Researcher: The target is a DUF6705 domain-containing protein from Flavobacteriaceae.

Target sequence: MKNLILLLITLASLSCKAQSPVYGISERVKLSPNSYNKDIDNDLNKFEGTWVYQNGTTSFTIVFQKLVQYFNGDWYEDKLIGSYKYIENGTELVNYLPSFSTSKFTIDGNTVKVKESLPIICNDCSLNERRIELYFQDTERSYLSSKIIIRYVNDNGVDKIQAHLYGFGPYIPPSDDAPDSIRVPYGDYVLIKQ

Starting binder: MKLTIDNYRYVDEKFKELIEELFEELMEELGIEEMEVILESKYIFDNKKPIDIYVKFEKKGKEKFKELLFDKENNEEDIKKKFALFKKSILKD

The predicted pose of the binder on its target:
Amino acid sequence: MKNLILLLITLASLSCKAQSPVYGISERVKLSPNSYNKDIDNDLNKFEGTWVYQNGTTSFTIVFQKLVQYFNGDWYEDKLIGSYKYIENGTELVNYLPSFSTSKFTIDGNTVKVKESLPIICNDCSLNERRIELYFQDTERSYLSSKIIIRYVNDNGVDKIQAHLYGFGPYIPPSDDAPDSIRVPYGDYVLIKQ
Amino acid sequence: MKLTIDNYRYVDEKFKELIEELFEELMEELGIEEMEVILESKYIFDNKKPIDIYVKFEKKGKEKFKELLFDKENNEEDIKKKFALFKKSILKD
């Protein structure tokens, strides 16, 4: 009787764990409910922190944080979240850093991109190099869709992000005078870890 | 004509069927022989559940790559409206 009860408890424990499979964020699989989309290879950790692009009086500041095992309503996932500030010729055009928290952010995602991944092929990446694609939002222009693809580089001992910020897809403008781009200019940035 | 739809990160089958129909019509209208479409269900910005769509095809001997994003709260009319704008963007190329 005691051994049968222990067996039943053990089988129940195995069933619960079998209902929560783990897949890497780089794997191309359908995720089942309550599965864990995990950063198995630690692709996200190196991006945590504060990163600054500076060119004269123009600057672009990004802060990233890793969320671990965040439940999104259907499955658990590791992801980067972040927010940003952009100053153009000494004038602050947008600043989401003061409101940045684990419950309010303007950058997030966990999509792994490799050398040949579209939309941006990385000609100078190694074959095994991994970049992260993230959604990037200007909440005052939420009818626009934008993404940022980030690549970590150690340049002679200096931690850098090479970032590509772009807009995509059609949008329905809220008015005839609605802007056609977010307030951070699309393009390439090299940001240095602070 | 060859339409490949890859359902990465699980996308609702009803939505996939609508998208397949729209892309098949697009390929016929524009004479596109081959198209690869990737559908990804995402969770972003606290409580949004968009479907990200990556599209690859060839036009005038050049490979083209396009992206669309739909909110799951979009009704079928909004999806068709965005898709009509997407078609116009391809015609401009």
């Amino acid at each position: 009787m005691k051994n049968l009860i222990l067996l039943l408890i053990t089988l129940a424990s195995l069933s619960c764990k079998a209902q929560s499979p783990v897949y890497g964020i780089s794997e191309r699989v359908k995720l089942s409910p309550n599965s864990y989309n995990k950063d198995i290879d630690n692709d996200l950790n190196k991006f945590e922190g504060t990163w600054v692009y500076q060119n004269g009086t123009t600057s672009f500041t990004i802060v990233f944080q890793k969320l671990v095992q965040y439940f999104n309503g259907d499955w658990y996932e590791d992801k980067l979240i972040g927010s940003y500030k952009y100053i153009e010729n000494g004038t602050e055009l947008v600043n989401y850093l003061p409101s940045f928290s684990t419950s309010k952010f303007t950058i997030d995602g966990n999509t792994v991109k490799v050398k040949e991944s579209l939309p941006i092929i990385c000609n100078d990446c190694s074959l095994n190099e991994r970049r992260i694609e993230l959604y990037f939002q200007d909440t005052e222009r939420s009818y626009l869709s934008s993404k940022i693809i980030i690549r970590y580089v150690n340049d002679n001992g200096v931690d850098k992000i090479q970032a590509h910020l772009y807009g995509f897809g059609p949008y329905i403008p809220p008015s005839d005078d609605a802007p056609d781009s977010i307030r951070v200019p699309y393009g390439d940035y090299v940001l240095i870890k602070q | 004509m060859k339409l490949t739809i890859d359902n990465y990160r699980y996308v609702d089958e009803k939505f996939k069927e609508l998208i397949e129909e729209l892309f098949e019509e697009l390929m016929e209208e524009l004479g596109i022989e081959e198209m690869e479409v990737i559908l990804e269900s995402k969770y972003i910005f606290d409580n949004k559940k968009p479907i990200d769509i990556y599209v690859k095809f060839e036009k005038k001997g050049k490979e083209k790559f396009k992206e669309l994003l739909f909110d799951k709260e979009n009704n079928e009319e909004d999806i068709k409206k965005k898709f009509a704008l997407f078609k116009k963007s391809i015609l401009k190329d």

Modeller: Every structure and outcome here is a computed prediction, with no binding measurements behind it.

Researcher: What does D6→F/Y54→H/L68→N do to the starting binder?

Modeller: This variant is predicted to bind much more weakly. Originally, D6 forms a salt bridge with target R28, Y54 hydrogen-bonds to target E133 and K147, and L68 grazes target F168 and P170. The variant cannot be placed reliably, so its contacts are unknown. The starting design remains the current lead.

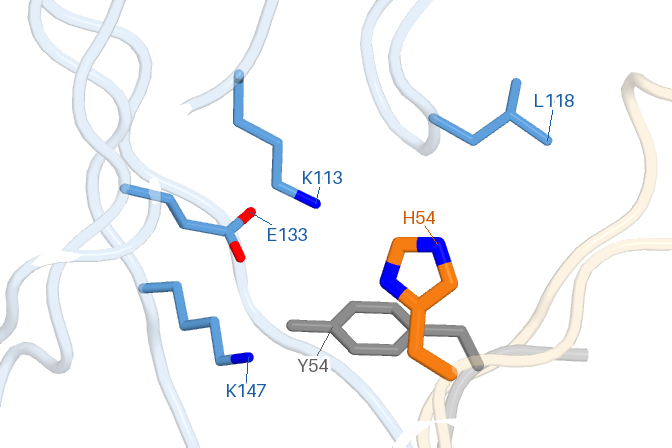
Binder Y54→H, with the old side chain gray, the new one orange, and target K113, L118, E133 and K147 blue. The close-ups each come from a single predicted structure, whose polar contacts are dashed; only those that persist from model to model count as bonds in the text.

Researcher: What about F65→Y?

Modeller: It is predicted to bind more weakly. The ring, on strand 4, keeps touching target L118 but exchanges P119 for I121. Elsewhere, binder R9 loses its hydrogen bond to target N37, and binder F45 its backbone bond to target D108, so the cost may be indirect.

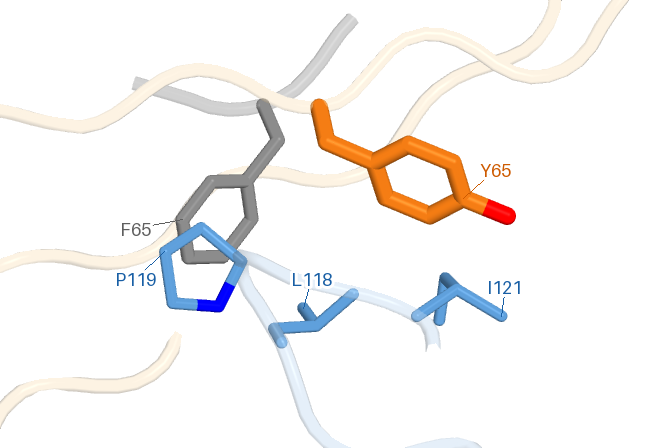
Binder F65→Y beside target L118, P119 and I121.

Researcher: And F65→Y/L68→M/S89→E?

Modeller: That combination is predicted to bind more tightly and becomes the current lead. Y65 again meets target L118 and I121. M68 rests against target P170, which leucine only grazed, and E89 on helix 2 comes just within reach of target G169 and P170. Binder Y54 gains a hydrogen bond to target K113. Since F65→Y alone is unfavorable, the gain presumably requires one or both of the other substitutions, perhaps through flexible methionine fitting against proline.

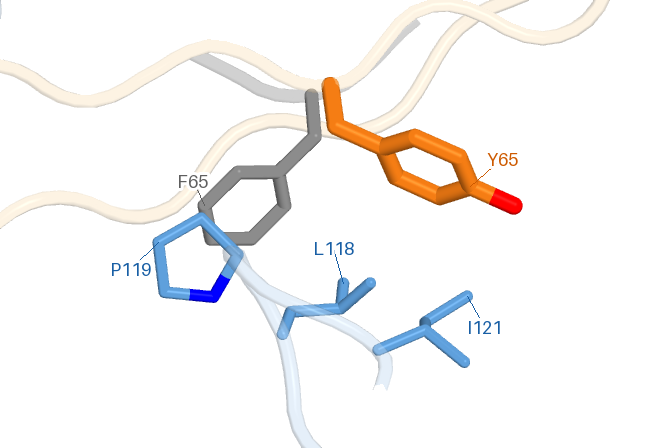
Binder F65→Y in the triple variant, with target L118, P119 and I121.

Researcher: What does F45→I/Y54→W/L85→I do on that background?

Modeller: The variant is predicted to bind more weakly. Loop residue F45 covers target F105 through D108, Y135 and Q137, while isoleucine reaches only the last two. On strand 3, tryptophan loses Y54's hydrogen bonds to target K113 and E133. I85 keeps leucine's contact with target P170, so the other two substitutions are likelier causes, though neither is isolated.

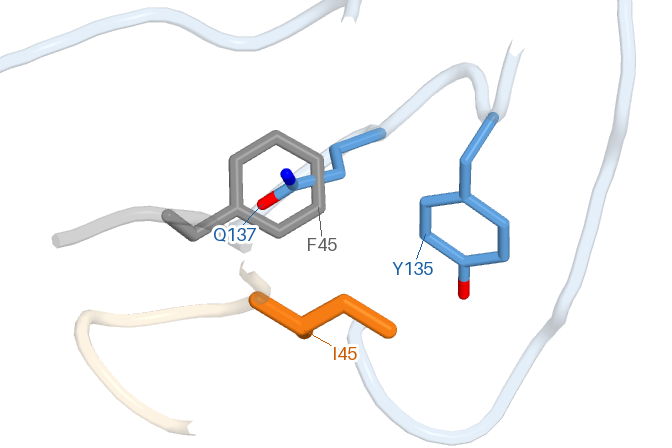
Binder F45→I near target Y135 and Q137, with the old binder laid onto the new pose.

Researcher: How does Y43→S fare?

Modeller: This one is predicted to bind more tightly. In the loop, tyrosine simply leans on target N72, whereas serine also hydrogen-bonds to it. Binder N47 gains contact with target Y70 and N72, including a hydrogen bond to Y70. The smaller side chain may let the loop settle closer. S43 joins Y65, M68 and E89 in the current lead.

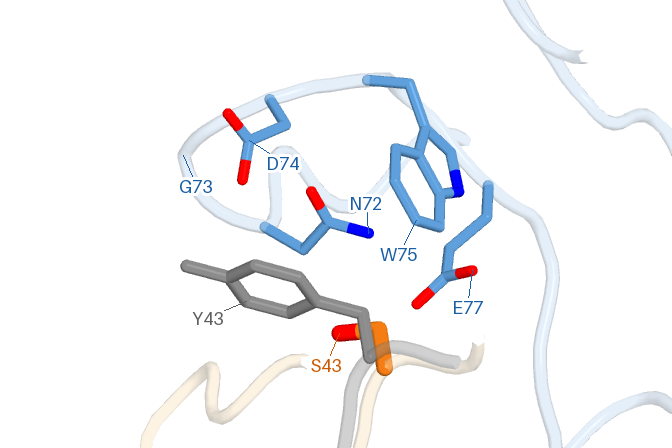
Binder Y43→S with target N72, G73, D74, W75 and E77.

Researcher: What happens with N7→E/K42→E/N47→F?

Modeller: The binder is predicted to bind much more weakly, even though E7 on strand 1 gains a salt bridge to target K30. On strand 2, K42's salt bridge with target E133 gives way to two neighboring negative charges. F47 loses asparagine's contacts with target Y70 and N72. Both changes plausibly contribute.

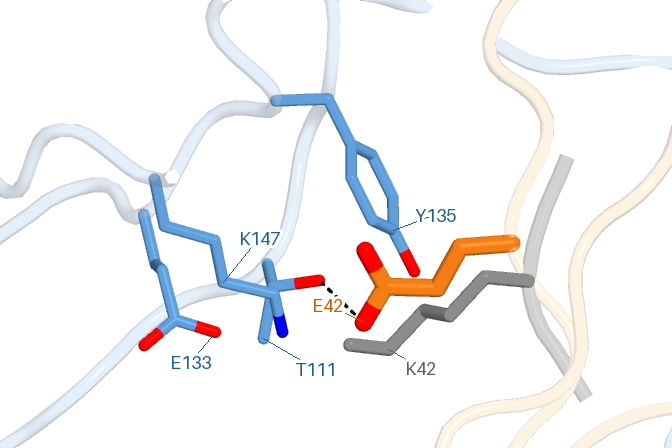
Binder K42→E with target T111, E133, Y135 and K147.

Researcher: And N47→I by itself?

Modeller: It is predicted to bind more weakly. Isoleucine cannot reproduce the amide's hydrogen bond to target Y70 and finds no lasting contact. Binder F45 also slips away from target T106, I107 and D108, suggesting that N47 helps position the whole loop.

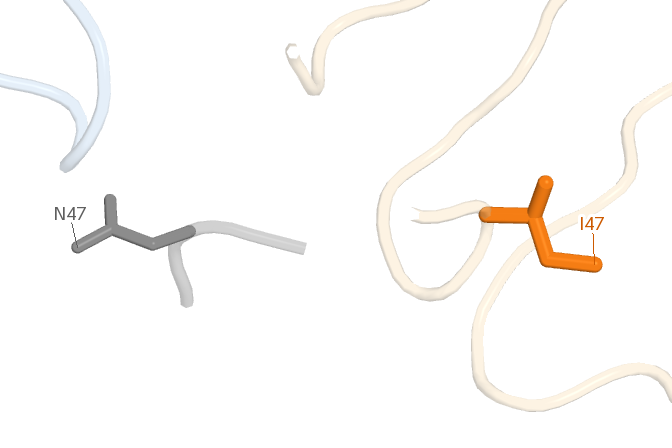
Binder N47→I, with the old binder laid onto the new pose and no target residue near enough to draw.

Researcher: What comes of D6→K/I44→F/N47→F?

Modeller: That variant is predicted to bind far more weakly. Position 6 has no stable target contact in either the current lead or the variant. F44 keeps isoleucine's contact with target Y135 and adds Q137, but F47 again loses target Y70 and N72, and binder S43 loses its hydrogen bond to N72. The extra packing apparently cannot replace those polar contacts.

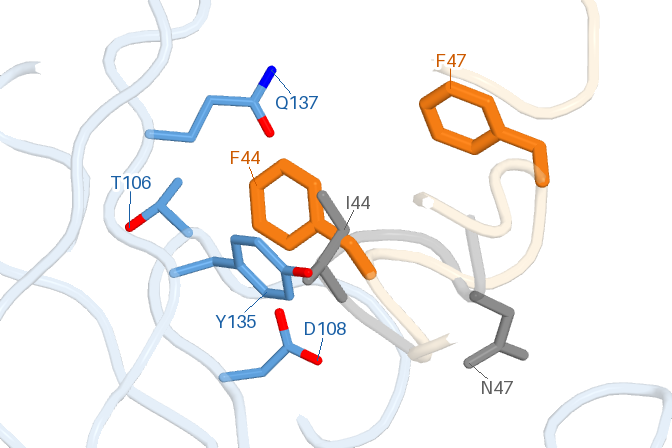
Binder N47→F and I44→F with target T106, D108, Y135 and Q137, the old binder laid onto the new pose.

Researcher: How about Y8→V/R9→G/N47→F?

Modeller: It is predicted to bind much more weakly. In the early loop, V8 still touches target R28 but lacks Y8's backbone hydrogen bond to target V29. Glycine only skims target L31, where arginine rested. F47 is again detached, and the three effects cannot be separated.

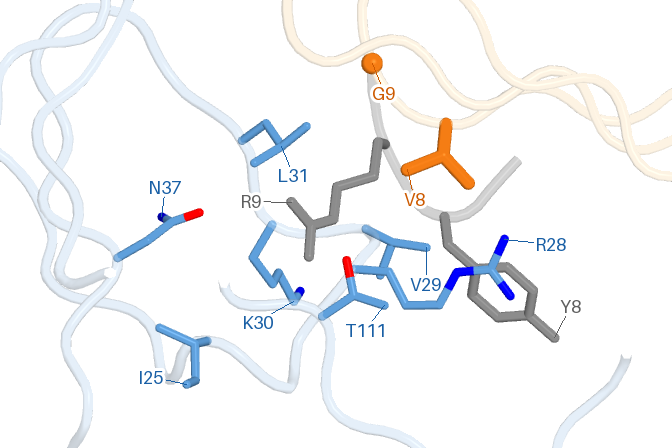
Binder R9→G and Y8→V with target residues including R28, V29 and L31.

Researcher: What is the effect of K42→M/F45→S/D52→F?

Modeller: With these, the binder is predicted to bind far more weakly. M42 gives up the salt bridge to target E133. S45 hydrogen-bonds to the backbone of target F105 but abandons the rest of phenylalanine's broad patch. On strand 3, F52 lies against target Y135, K147 and F168, replacing aspartate's hydrogen bond to Y135 and salt bridge to K147. Nonpolar contact may be a poor exchange beside these charges.

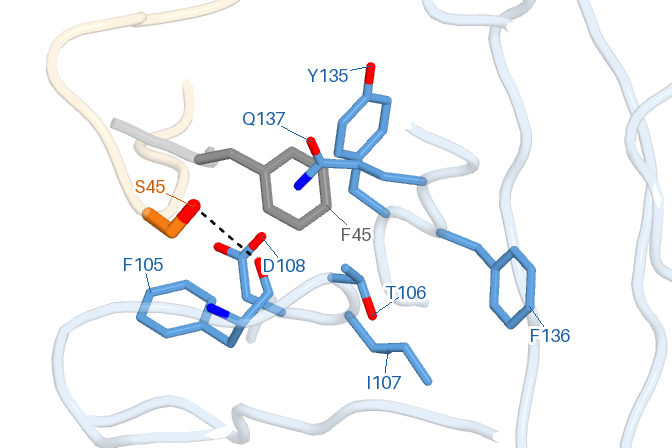
Binder F45→S with target F105 through D108 and Y135 through Q137.

Researcher: And Y10→I/S43→Y/I44→V?

Modeller: This variant is predicted to bind much more weakly. I10 reaches target W75, whereas tyrosine grazed K30 and L31, and V44 retains isoleucine's contact with target Y135. Y43 touches target N72, D74 and W75, hydrogen-bonding to D74 instead of N72. Undoing the favorable serine probably contributes, and binder K42 also loses its salt bridge.

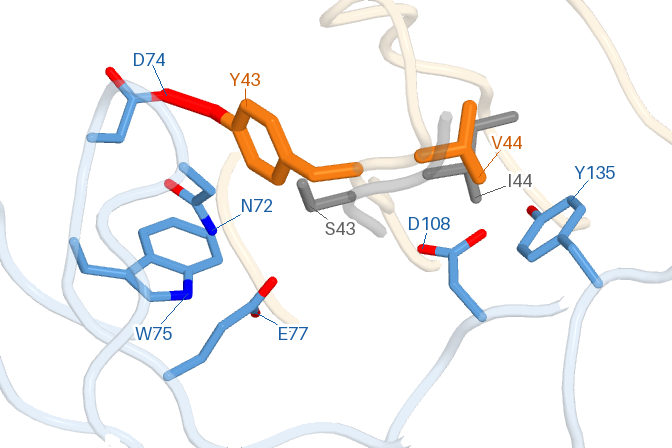
Binder S43→Y and I44→V with target residues including N72, D74, W75 and Y135.

Researcher: What does R9→G do alone?

Modeller: Alone, it yields a binder predicted to bind far more weakly. Glycine makes a backbone hydrogen bond with target V29 but loses arginine's packing against target L31. Farther away, binder K42's bridge to target E133 disappears. The long side chain may both cover L31 and steady a loop that glycine leaves too flexible.

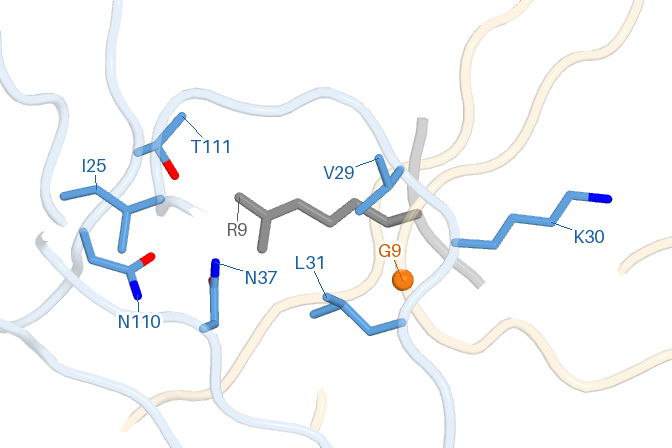
Binder R9→G with target residues including V29, K30, L31 and N37.

Researcher: How does K82→L turn out?

Modeller: It is predicted to bind more weakly. On helix 2, lysine scarcely reaches target P170, while leucine settles against P170, Y171 and I172. However, binder S43 loses its hydrogen bond to target N72, and binder N47 its packing on target Y70. The local contacts don't explain the result, but closer packing here may disturb that loop.

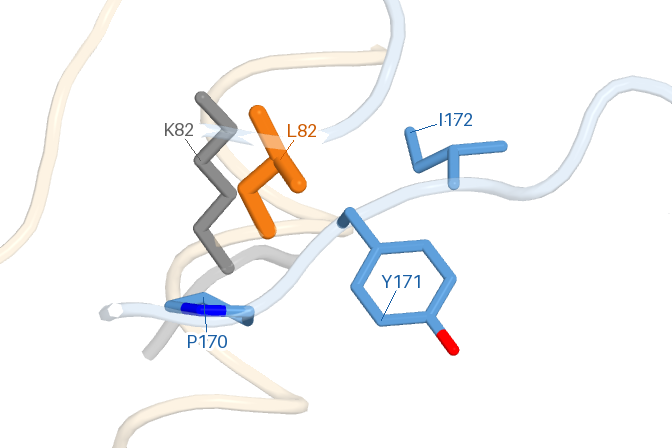
Binder K82→L beside target P170, Y171 and I172.

Researcher: What about Y8→M/K49→W/K82→W?

Modeller: The variant is predicted to bind much more weakly, and the binder shifts on the target. Loop residue K49 forms a salt bridge with target D74, hydrogen-bonds to the N72 backbone and touches W75; tryptophan keeps none of this. M8 loses target R28 and V29. W82 gains packing on target P170 and I172, apparently too little to compensate.

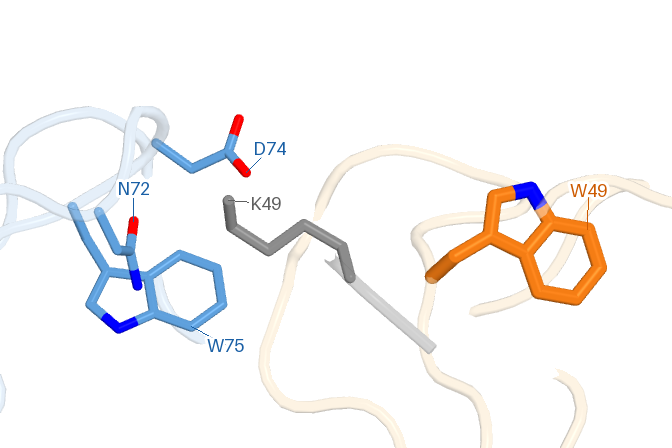
Binder K49→W with target N72, D74 and W75.

Researcher: And F45→P?

Modeller: That is predicted to bind far more weakly. Of the patch beneath phenylalanine, proline retains only target F105. Binder S43 and N47 also lose their hydrogen bonds to target N72 and Y70, though S43 finds the N72 backbone. As with isoleucine and serine, the missing aromatic surface is a likely cost, and proline may additionally reshape the loop.

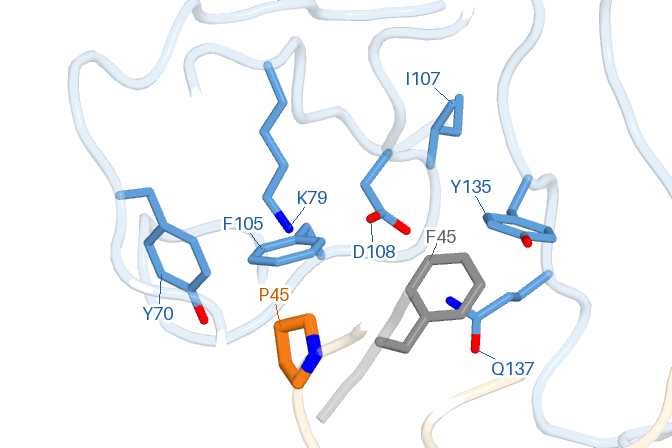
Binder F45→P with target residues including Y70, F105, I107, D108, Y135 and Q137.

Researcher: What follows from L85→N?

Modeller: The binder is predicted to bind much more weakly. Leucine on helix 2 sits against target P170, and asparagine trades that for a hydrogen bond to the backbone of target Y171. Proline's nonpolar ring probably suits a hydrocarbon neighbor, and the new bond may not repay stripping water from an amide.

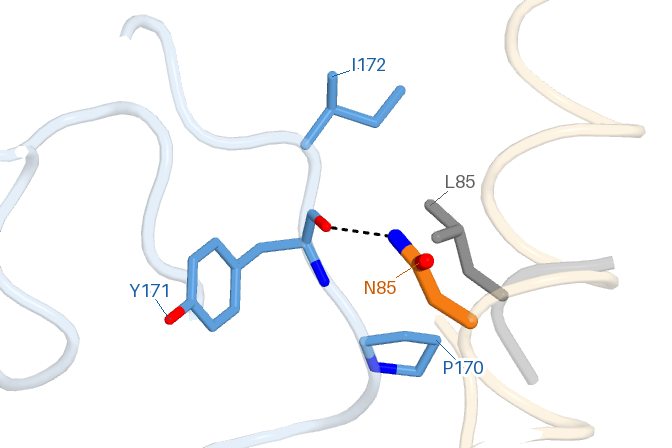
Binder L85→N beside target P170, Y171 and I172.

Researcher: How does D52→L/Y54→F/F86→L compare?

Modeller: It is predicted to bind more weakly than the current lead. L52 loses the polar bonds to target Y135 and K147. F54 still touches target L118 but, lacking a hydroxyl, cannot hydrogen-bond to K113 or E133. On helix 2, L86 only brushes target P170, where phenylalanine made firm contact. Any of these could contribute.

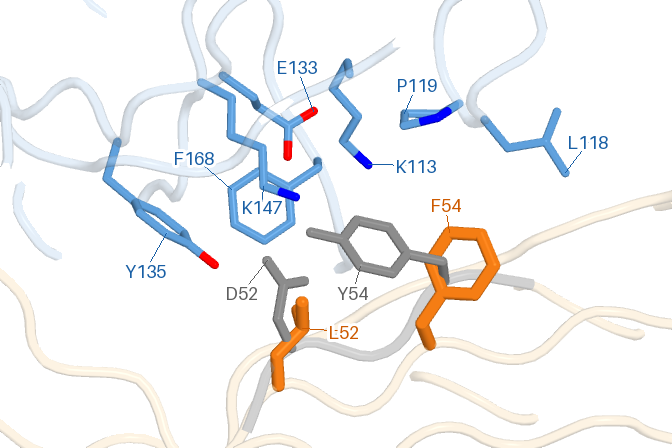
Binder Y54→F and D52→L with target residues including K113, L118, E133, Y135 and K147.

Researcher: Which design is best overall?

Modeller: The one carrying Y43→S/F65→Y/L68→M/S89→E. It is predicted to bind much more tightly than the start, with a confidently modelled interface.

Final binder: MKLTIDNYRYVDEKFKELIEELFEELMEELGIEEMEVILESKSIFDNKKPIDIYVKFEKKGKEKYKEMLFDKENNEEDIKKKFALFKKEILKD

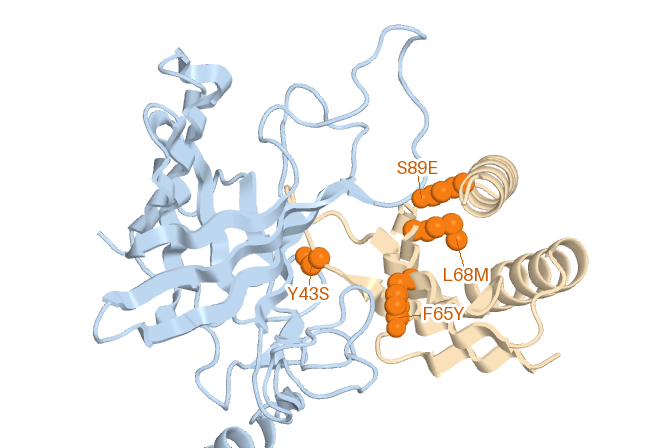
The final complex, with the target pale blue, the binder pale orange, and side chains that differ from the start as orange spheres.

Researcher: What does this target want from a binder?

Modeller: The predictions favor a loop with aromatic F45 spread across target F105 through D108, Y135 and Q137, and nonpolar I44 against Y135. Around them they favor polar side chains: small S43 for target N72, N47 for target Y70, and positive K49 for target D74.

On the strands, they favor complementary charges, with binder K42 facing target E133 and binder D52 and E67 facing target K147, plus Y54's hydroxyl for target K113 and E133. Binder Y65 covers target L118, P119 and I121, while hydrophobic binder M68, L85 and F86 surround target P170. Binder Y8 and R9 hold target R28, V29 and L31. Several of these preferences rest only on contacts or combined substitutions.

The predictions argue against removing the ring at binder position 45, putting glycine at 9 or asparagine at 85, and making 47 or 82 hydrophobic. They also suggest keeping the charge pairs intact, and judging each new contact alongside what the rest of the interface loses.